# Mutating a nanobody against phosphoribosyl-ATP pyrophosphatase

The starting design was a 115-residue nanobody that sat across several helices and a loop of phosphoribosyl-ATP pyrophosphatase from Mycobacterium bovis. All structures and binding outcomes here were predicted from modelled interfaces, not measured.

Target sequence: MQQSLAVKTFEDLFAELGDRARTRPADSTTVAALDGGVHALGKKLLEEAGEVWLAAEHESNDALAEEISQLLYWTQVLMISRGLSLDDVYRKL

Starting nanobody: QLQLVESGGGLVQAGGSMRLSCAASRNIDFYGVGWHRQAPGKQRELVAKIVGTVTNYADSVKGRFTISRDNTKNTVYLQMNSLKVEDTAVYYCAARVGDNSPLYWGQGTQVTVSS

This is the structural model for those sequences.
Amino acid sequence: MQQSLAVKTFEDLFAELGDRARTRPADSTTVAALDGGVHALGKKLLEEAGEVWLAAEHESNDALAEEISQLLYWTQVLMISRGLSLDDVYRKL
Amino acid sequence: QLQLVESGGGLVQAGGSMRLSCAASRNIDFYGVGWHRQAPGKQRELVAKIVGTVTNYADSVKGRFTISRDNTKNTVYLQMNSLKVEDTAVYYCAARVGDNSPLYWGQGTQVTVSS
């Protein structure tokens, strides 16, 4: 019986993005986004939040989950841009 | 959901040129975007990719193909020059938000190069 595949968690993604920010591979989408600056990241975050809203009202659960995953991605890029840790955010929940 | 639609394929004589377009349903400024191709009986292979301003090409197409993007139109292009019969394939646009994120795929467009 085939074993289930590991699912990337929010914590796993943060570690990955942090590593990209530190090592800065030339062809990294994360590095390109960080170099675009906080203004561009903020606009992208708002755009993705809008897509989540539209998907919640008009699209399938699969589409909504995909939009939420994108919002989580952009949220983490913004956190890294400003030097926030996961604990910095978790303590506010 | 992000949708990718390829266009511009068709029949072309060897030595000719063709430009493929990949239109995205929304802003892809920070996405990694690439063109892949699959010839009959072969595995799908990366042809070109663009991340920000950084481009990469398969050795088989260097100097002949150019990937570019127009972020105002949410569109990525593949300019193919000096086409060869071995460039015949279905060309797929693919995009991802993170370096290891799953790829979104278009439906593909056929390019046929005749001798």
């Amino acid at each position: 019986m085939q074993q289930s595949l590991a699912v990337k968690t929010f914590e796993d993604l943060f570690a990955e993005l942090g590593d990209r920010a530190r090592t800065r591979p030339a062809d990294s989408t994360t590095v390109a986004a960080l170099d675009g600056g906080v203004h561009a990241l903020g606009k992208k975050l708002l755009e993705e939040a809008g897509e989540v809203w539209l998907a919640a009202e008009h699209e399938s659960n699969d589409a909504l989950a995909e939009e939420i995953s994108q919002l989580l991605y952009w949220t983490q890029v913004l956190m890294i841009s400003r030097g926030l840790s996961l604990d910095d955010v978790y303590r506010k929940l | 959901q992000l949708q990718l639609v390829e266009s511009g394929g068709g029949l072309v004589q060897a030595g000719g040129s063709m430009r493929l377009s990949c239109a995205a349903s929304r802003n892809i400024d920070f996405y990694g975007v690439g063109w892949h191709r699959q010839a009959p009986g072969k595995q799908r292979e990366l042809v070109a990719k663009i991340v920000g301003t950084v481009t990469n090409y398969a050795d088989s197409v260097k100097g002949r193909f150019t990937i570019s993007r127009d972020n105002t139109k949410n569109t990525v292009y593949l300019q193919m020059n000096s086409l060869k019969v071995e460039d015949t394939a279905v060309y797929y646009c693919a995009a991802r938000v993170g370096d290891n994120s799953p790829l979104y795929w278009g439906q593909g467009t056929q390019v046929t190069v005749s001798s």

Numbering is sequential along each chain, not by an antibody scheme. In CDR1, Arg26 formed salt bridges with target Glu48, Glu51 and Glu67, while Phe30 lay against target Ala32, Ala33, Gly36, Ala40 and Trp74. CDR2 met the loop around target Asp27. In CDR3, Val97 rested on target Tyr73 and Trp74, Asp99 paired with target Arg20, and Tyr104 hydrogen-bonded to target Glu66 and Gln70.

All mutations were in the nanobody. Each mutant was made from, and compared with, the template, meaning the best design so far.

## 1. Position 31 in CDR1

Leucine in place of Tyr31 left the modelled interaction about the same, and the starting design remained the template. Tyrosine had hydrogen-bonded to target Gln70, whereas leucine only grazed target Thr29, Lys44 and Trp74. That bond apparently contributed little.

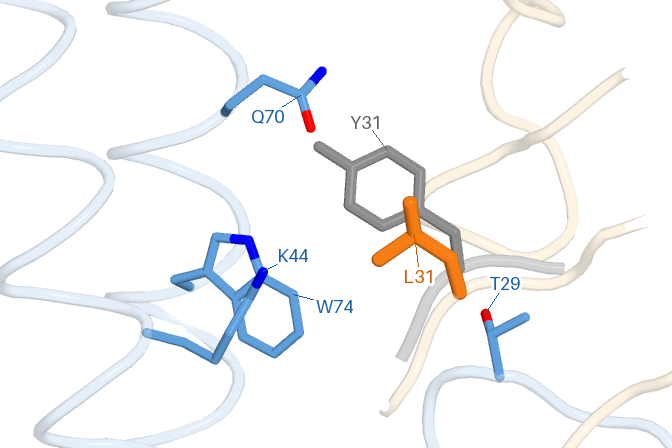
Leucine (orange) in place of Tyr31 (gray), with target Thr29, Lys44, Gln70 and Trp74 in blue. Throughout, dashed lines are the polar contacts of just the one model drawn; the text goes by what most predictions agree on, which may be fewer bonds.

## 2. Position 99 in CDR3

Asparagine in place of Asp99 was computed to be highly unfavorable and was dropped. Aspartate had formed a salt bridge with target Arg20 and hydrogen bonds with target Ser28 and Thr29. Asparagine is similar in size but neutral, which suggests that the charge mattered, although the mutant could not be placed reliably enough to read its contacts.

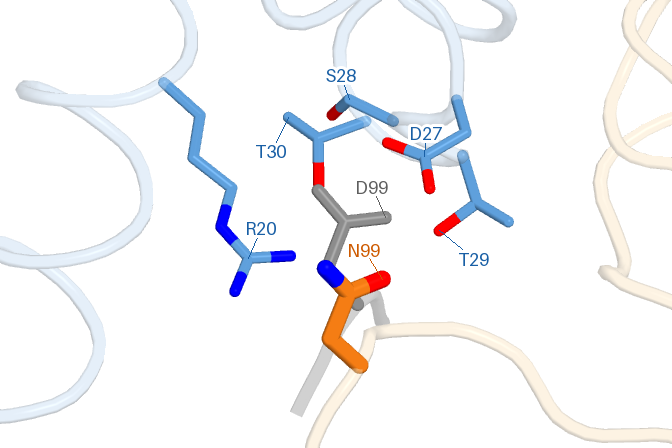
Asparagine in place of Asp99, with target Arg20, Ser28 and Thr29.

## 3. Position 101 in CDR3

With tryptophan in place of Ser101, the mutant outperformed the template in silico and replaced it. Serine had made no consistent contact, but the indole lay against target Leu13, Ser69, Gln70 and Tyr73. Covering this partly hydrophobic surface probably outweighed the hydrogen bonds lost by nanobody Tyr31 and Val97.

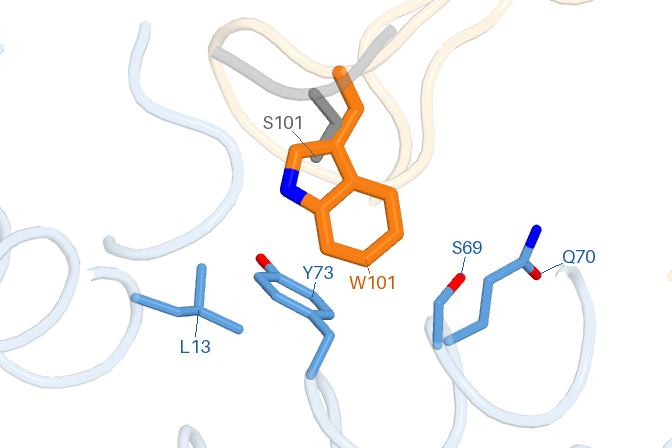
Tryptophan in place of Ser101, with target Leu13, Ser69, Gln70 and Tyr73.

## 4. Positions 30 in CDR1 and 97 in CDR3

Glycine in place of Phe30, together with isoleucine in place of Val97, made the modelled interaction much weaker. Neither was kept. Glycine gave up the ring's packing against the target's alanine-rich patch, while isoleucine retained valine's contacts with target Gln70, Tyr73 and Trp74. The missing ring seemed the likelier cause, but this mutant could not separate the two.

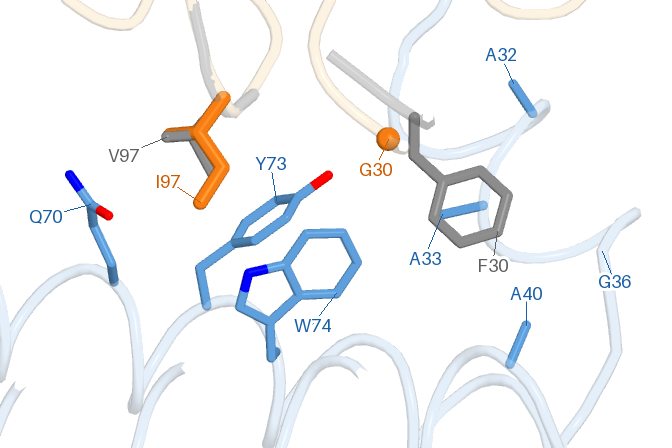
Glycine in place of Phe30 and isoleucine in place of Val97, with target Ala32, Ala33, Ala40, Tyr73 and Trp74.

## 5. Position 54 in CDR2

Threonine in place of Val54 was computed to be roughly neutral and was not adopted. It preserved valine's packing against target Ala26 and Asp27 and added a hydrogen bond to the Ala26 backbone. Such a bond may do little more than replace one made with water.

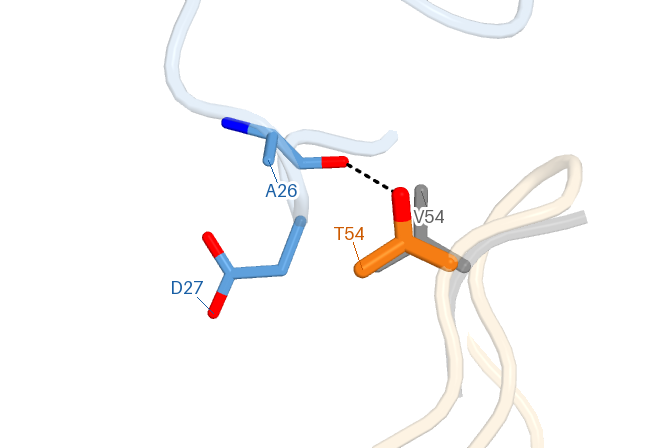
Threonine in place of Val54, with target Ala26 and Asp27.

## 6. Position 98 in CDR3

Phenylalanine in place of Gly98 strengthened the modelled interaction and joined Trp101 in the template. Glycine had only brushed target Thr29 and Tyr73. The new ring reached target Leu13, Glu16, Leu17, Arg20 and Tyr73, where the leucines, the tyrosine and the carbon stems of the charged residues plausibly offered a nonpolar surface to bury.

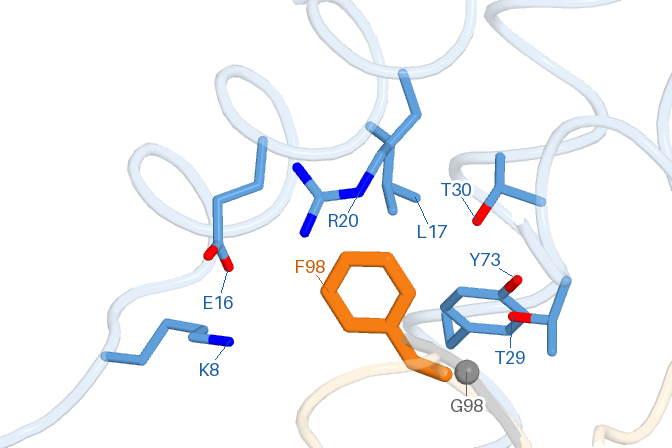
Phenylalanine in place of Gly98, with target Glu16, Leu17, Arg20 and Tyr73.

## 7. Position 56 in CDR2

With threonine in place of Asn56, the mutant roughly matched the template in silico and was set aside. Neither side chain held a lasting contact with the target, consistent with a position outside the interface.

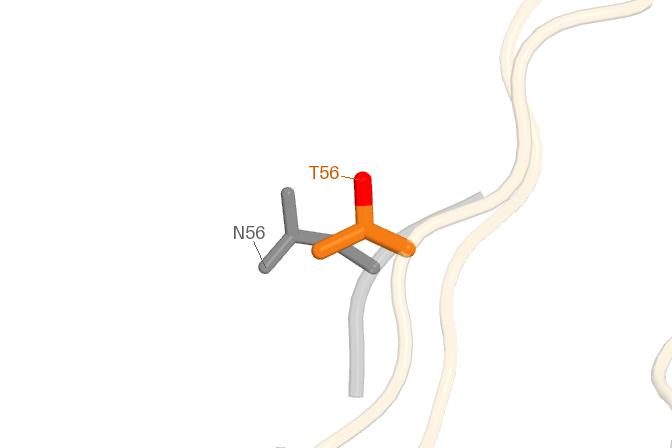
Threonine in place of Asn56, with no target residue near enough to draw.

## 8. Position 26 in CDR1

Tyrosine in place of Arg26 made little difference to predicted binding, so the template stood. Salt bridges to target Glu48, Glu51 and Glu67 gave way to packing against target Glu47 and Glu51. Arginine looked well suited to this acidic patch, but either its bridges were worth little or the ring and new hydrogen bonds nearby compensated.

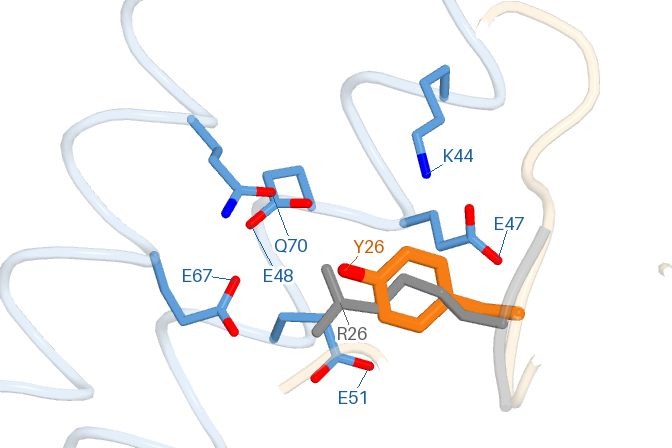
Tyrosine in place of Arg26, with target Glu47, Glu48, Glu51 and Glu67.

## 9. Position 100 in CDR3

Aspartate in place of Asn100 underperformed slightly in silico and was not kept. Asparagine had hydrogen-bonded to target Lys8 and Glu16. Aspartate gained a salt bridge with the lysine but brought a negative charge close to the glutamate, and that repulsion may have tipped the balance.

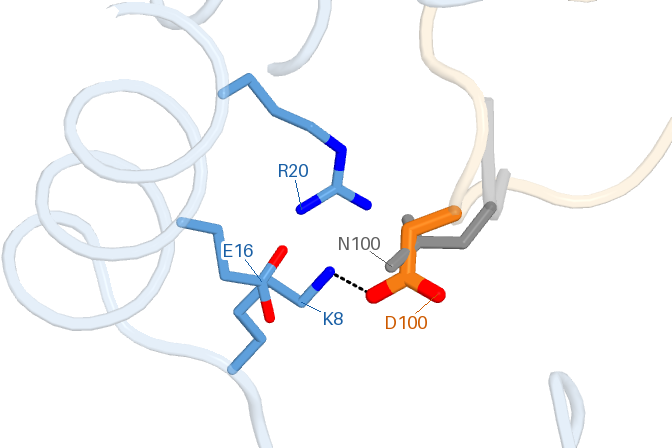
Aspartate in place of Asn100, with target Lys8, Glu16 and Arg20.

## 10. Position 100 in CDR3

With glycine in place of Asn100, the modelled interaction got weaker, and asparagine stayed. The hydrogen bonds to target Lys8 and Glu16 disappeared, and nanobody Tyr104 lost its hold on target Glu66 and Gln70. Besides removing a polar side chain, glycine may have loosened the loop.

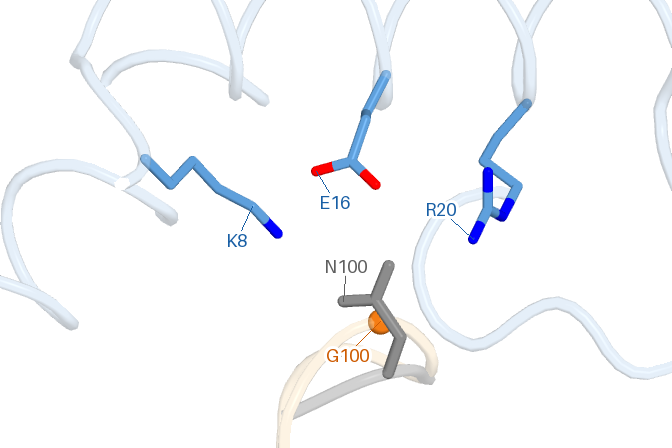
Glycine in place of Asn100, with target Lys8, Glu16 and Arg20.

## 11. Position 32 in CDR1

Asparagine in place of Gly32 had almost no computed effect and was not carried forward. Both residues merely skimmed target Thr29, so the added amide appeared to find no useful partner.

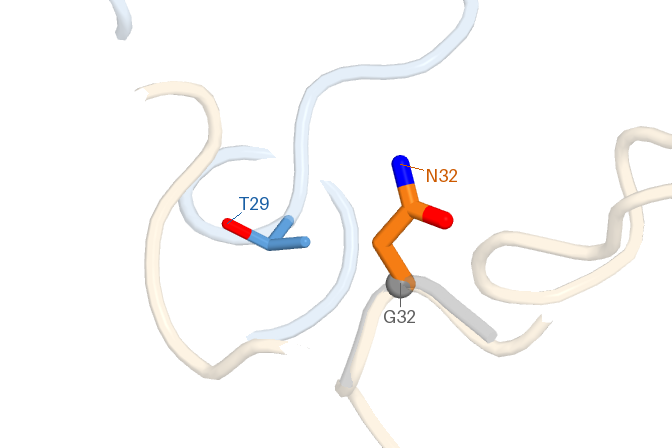
Asparagine in place of Gly32, with target Thr29.

## 12. Position 30 in CDR1

Glycine in place of Phe30, this time alone, was computed to be unfavorable and was discarded. The ring had covered target Ala32, Ala33, Gly36, Ala40, Lys44 and Trp74, whereas glycine made only glancing contact with target Thr29 and Trp74. Those small target residues probably left a hollow that a bulky side chain could fill. The loss was smaller than in mutant 4, but the templates differed, so the gap could not be assigned to Ile97.

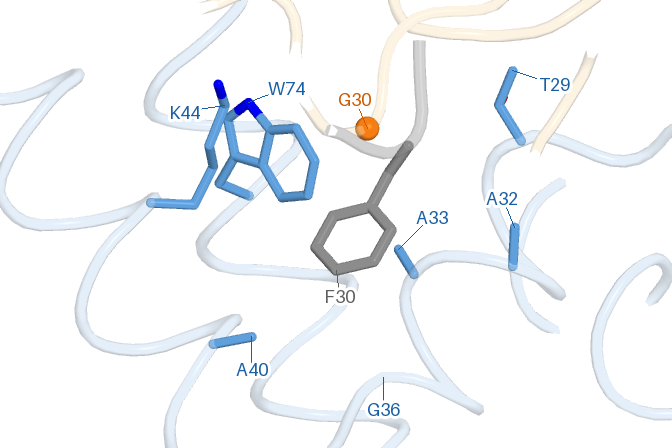
Glycine in place of Phe30, with target Ala32, Ala33, Gly36, Ala40, Lys44 and Trp74.

## 13. Positions 31 in CDR1 and 55 in CDR2

Tryptophan in place of Tyr31, combined with isoleucine in place of Thr55, was computed to be favorable, and both entered the template. Like the tyrosine, tryptophan only grazed target Thr29, Lys44, Gln70 and Trp74, and position 55 had no stable contact before or after. Nanobody Asn27 and Asp29 gained hydrogen bonds to target Lys44, while salt bridges to target Glu51 and Asp27 were lost. The contacts did not clearly explain the gain, and neither mutation could be credited alone.

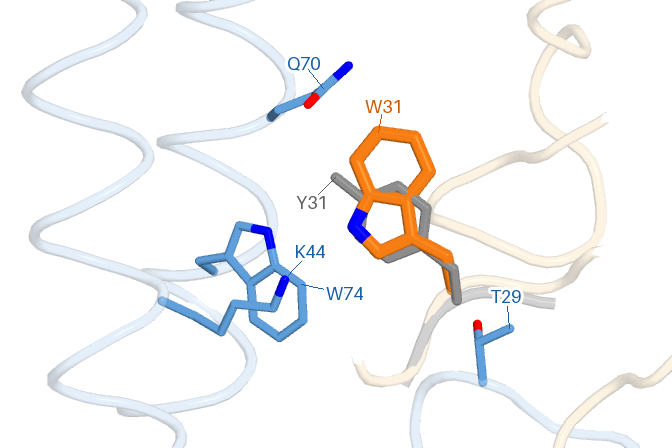
Tryptophan in place of Tyr31, with target Thr29, Lys44, Gln70 and Trp74.

## 14. Positions 98 and 101 in CDR3

Alanine in place of Phe98, with phenylalanine in place of Trp101, performed about level with the template in silico, and neither was adopted. Alanine kept only the packing against target Tyr73, and Phe101 touched target Ser69 and Tyr73, so neither reached target Leu13. The contacts did not explain why so much lost packing was tolerated, but Phe98 was evidently dispensable in this combination.

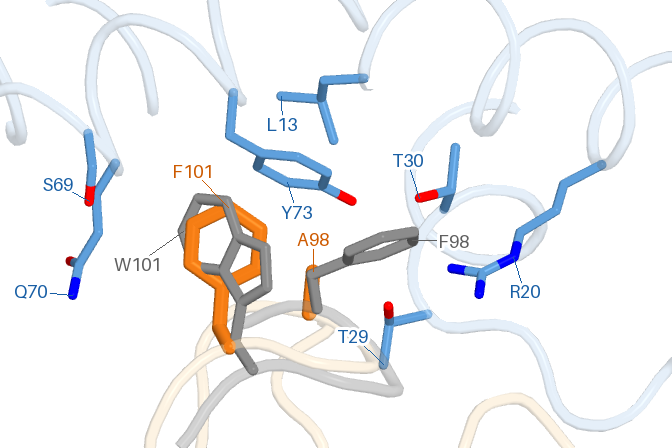
Alanine in place of Phe98 and phenylalanine in place of Trp101, with target Leu13, Arg20, Ser69 and Tyr73.

## 15. Position 101 in CDR3

Arginine in place of Trp101 underperformed in silico, so tryptophan remained. Arginine formed a salt bridge with target Glu66 and a hydrogen bond with target Ser69, but surrendered the packing against target Leu13, Gln70 and Tyr73. The site seemed to favor an aromatic ring over a charge pair.

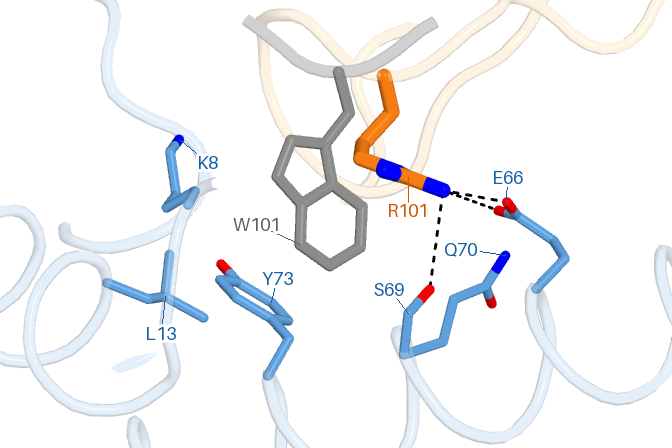
Arginine in place of Trp101, with target Leu13, Glu66, Ser69, Gln70 and Tyr73.

## 16. Position 99 in CDR3

Threonine in place of Asp99 weakened the modelled interaction and was not retained. The salt bridge to target Arg20 and the hydrogen bonds to target Thr29 dwindled to marginal contact. As with asparagine, a neutral polar group appeared unable to stand in for the carboxylate.

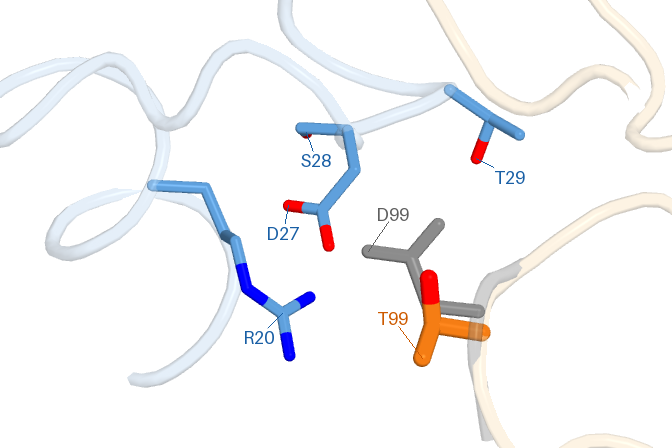
Threonine in place of Asp99, with target Arg20, Asp27, Ser28 and Thr29.

## The final design and what the target favored

The best design was mutant 13, which far outperformed the starting nanobody in silico and had a confidently predicted interface. It carried Trp31, Ile55, Phe98 and Trp101.

Final nanobody: QLQLVESGGGLVQAGGSMRLSCAASRNIDFWGVGWHRQAPGKQRELVAKIVGTVINYADSVKGRFTISRDNTKNTVYLQMNSLKVEDTAVYYCAARVFDNWPLYWGQGTQVTVSS

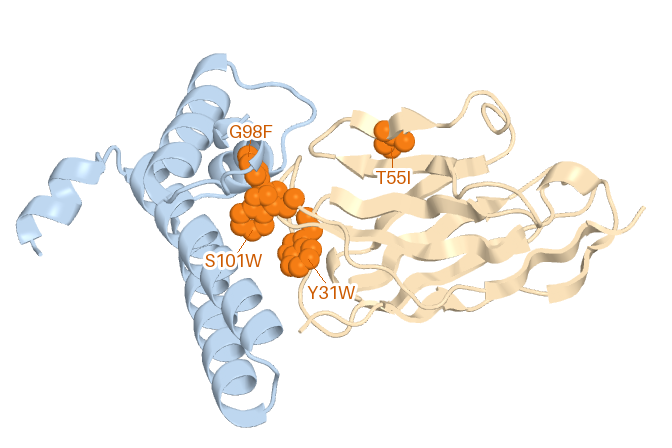
The final complex, with the target pale blue, the nanobody pale orange and the side chains that differ from the start as orange spheres.

The predictions favored an interface carried by CDR3 and nanobody Phe30. They called for a bulky ring at position 30 over the target's alanine-rich patch, aspartate at 99 against target Arg20 and Thr29, and an aromatic residue at 101 beside target Tyr73. Neutral asparagine did best of the residues tried at 100, near target Lys8 and Glu16. Phenylalanine at 98 improved on glycine, although alanine served when paired with Phe101. Trp31 and Ile55 were supported only as a pair, and the substitutions tried at nanobody positions 26, 32, 54 and 56 mattered little.

The predictions argued against glycine at nanobody positions 30 or 100, removing the charge at 99, arginine at 101 and, more mildly, a negative charge at 100.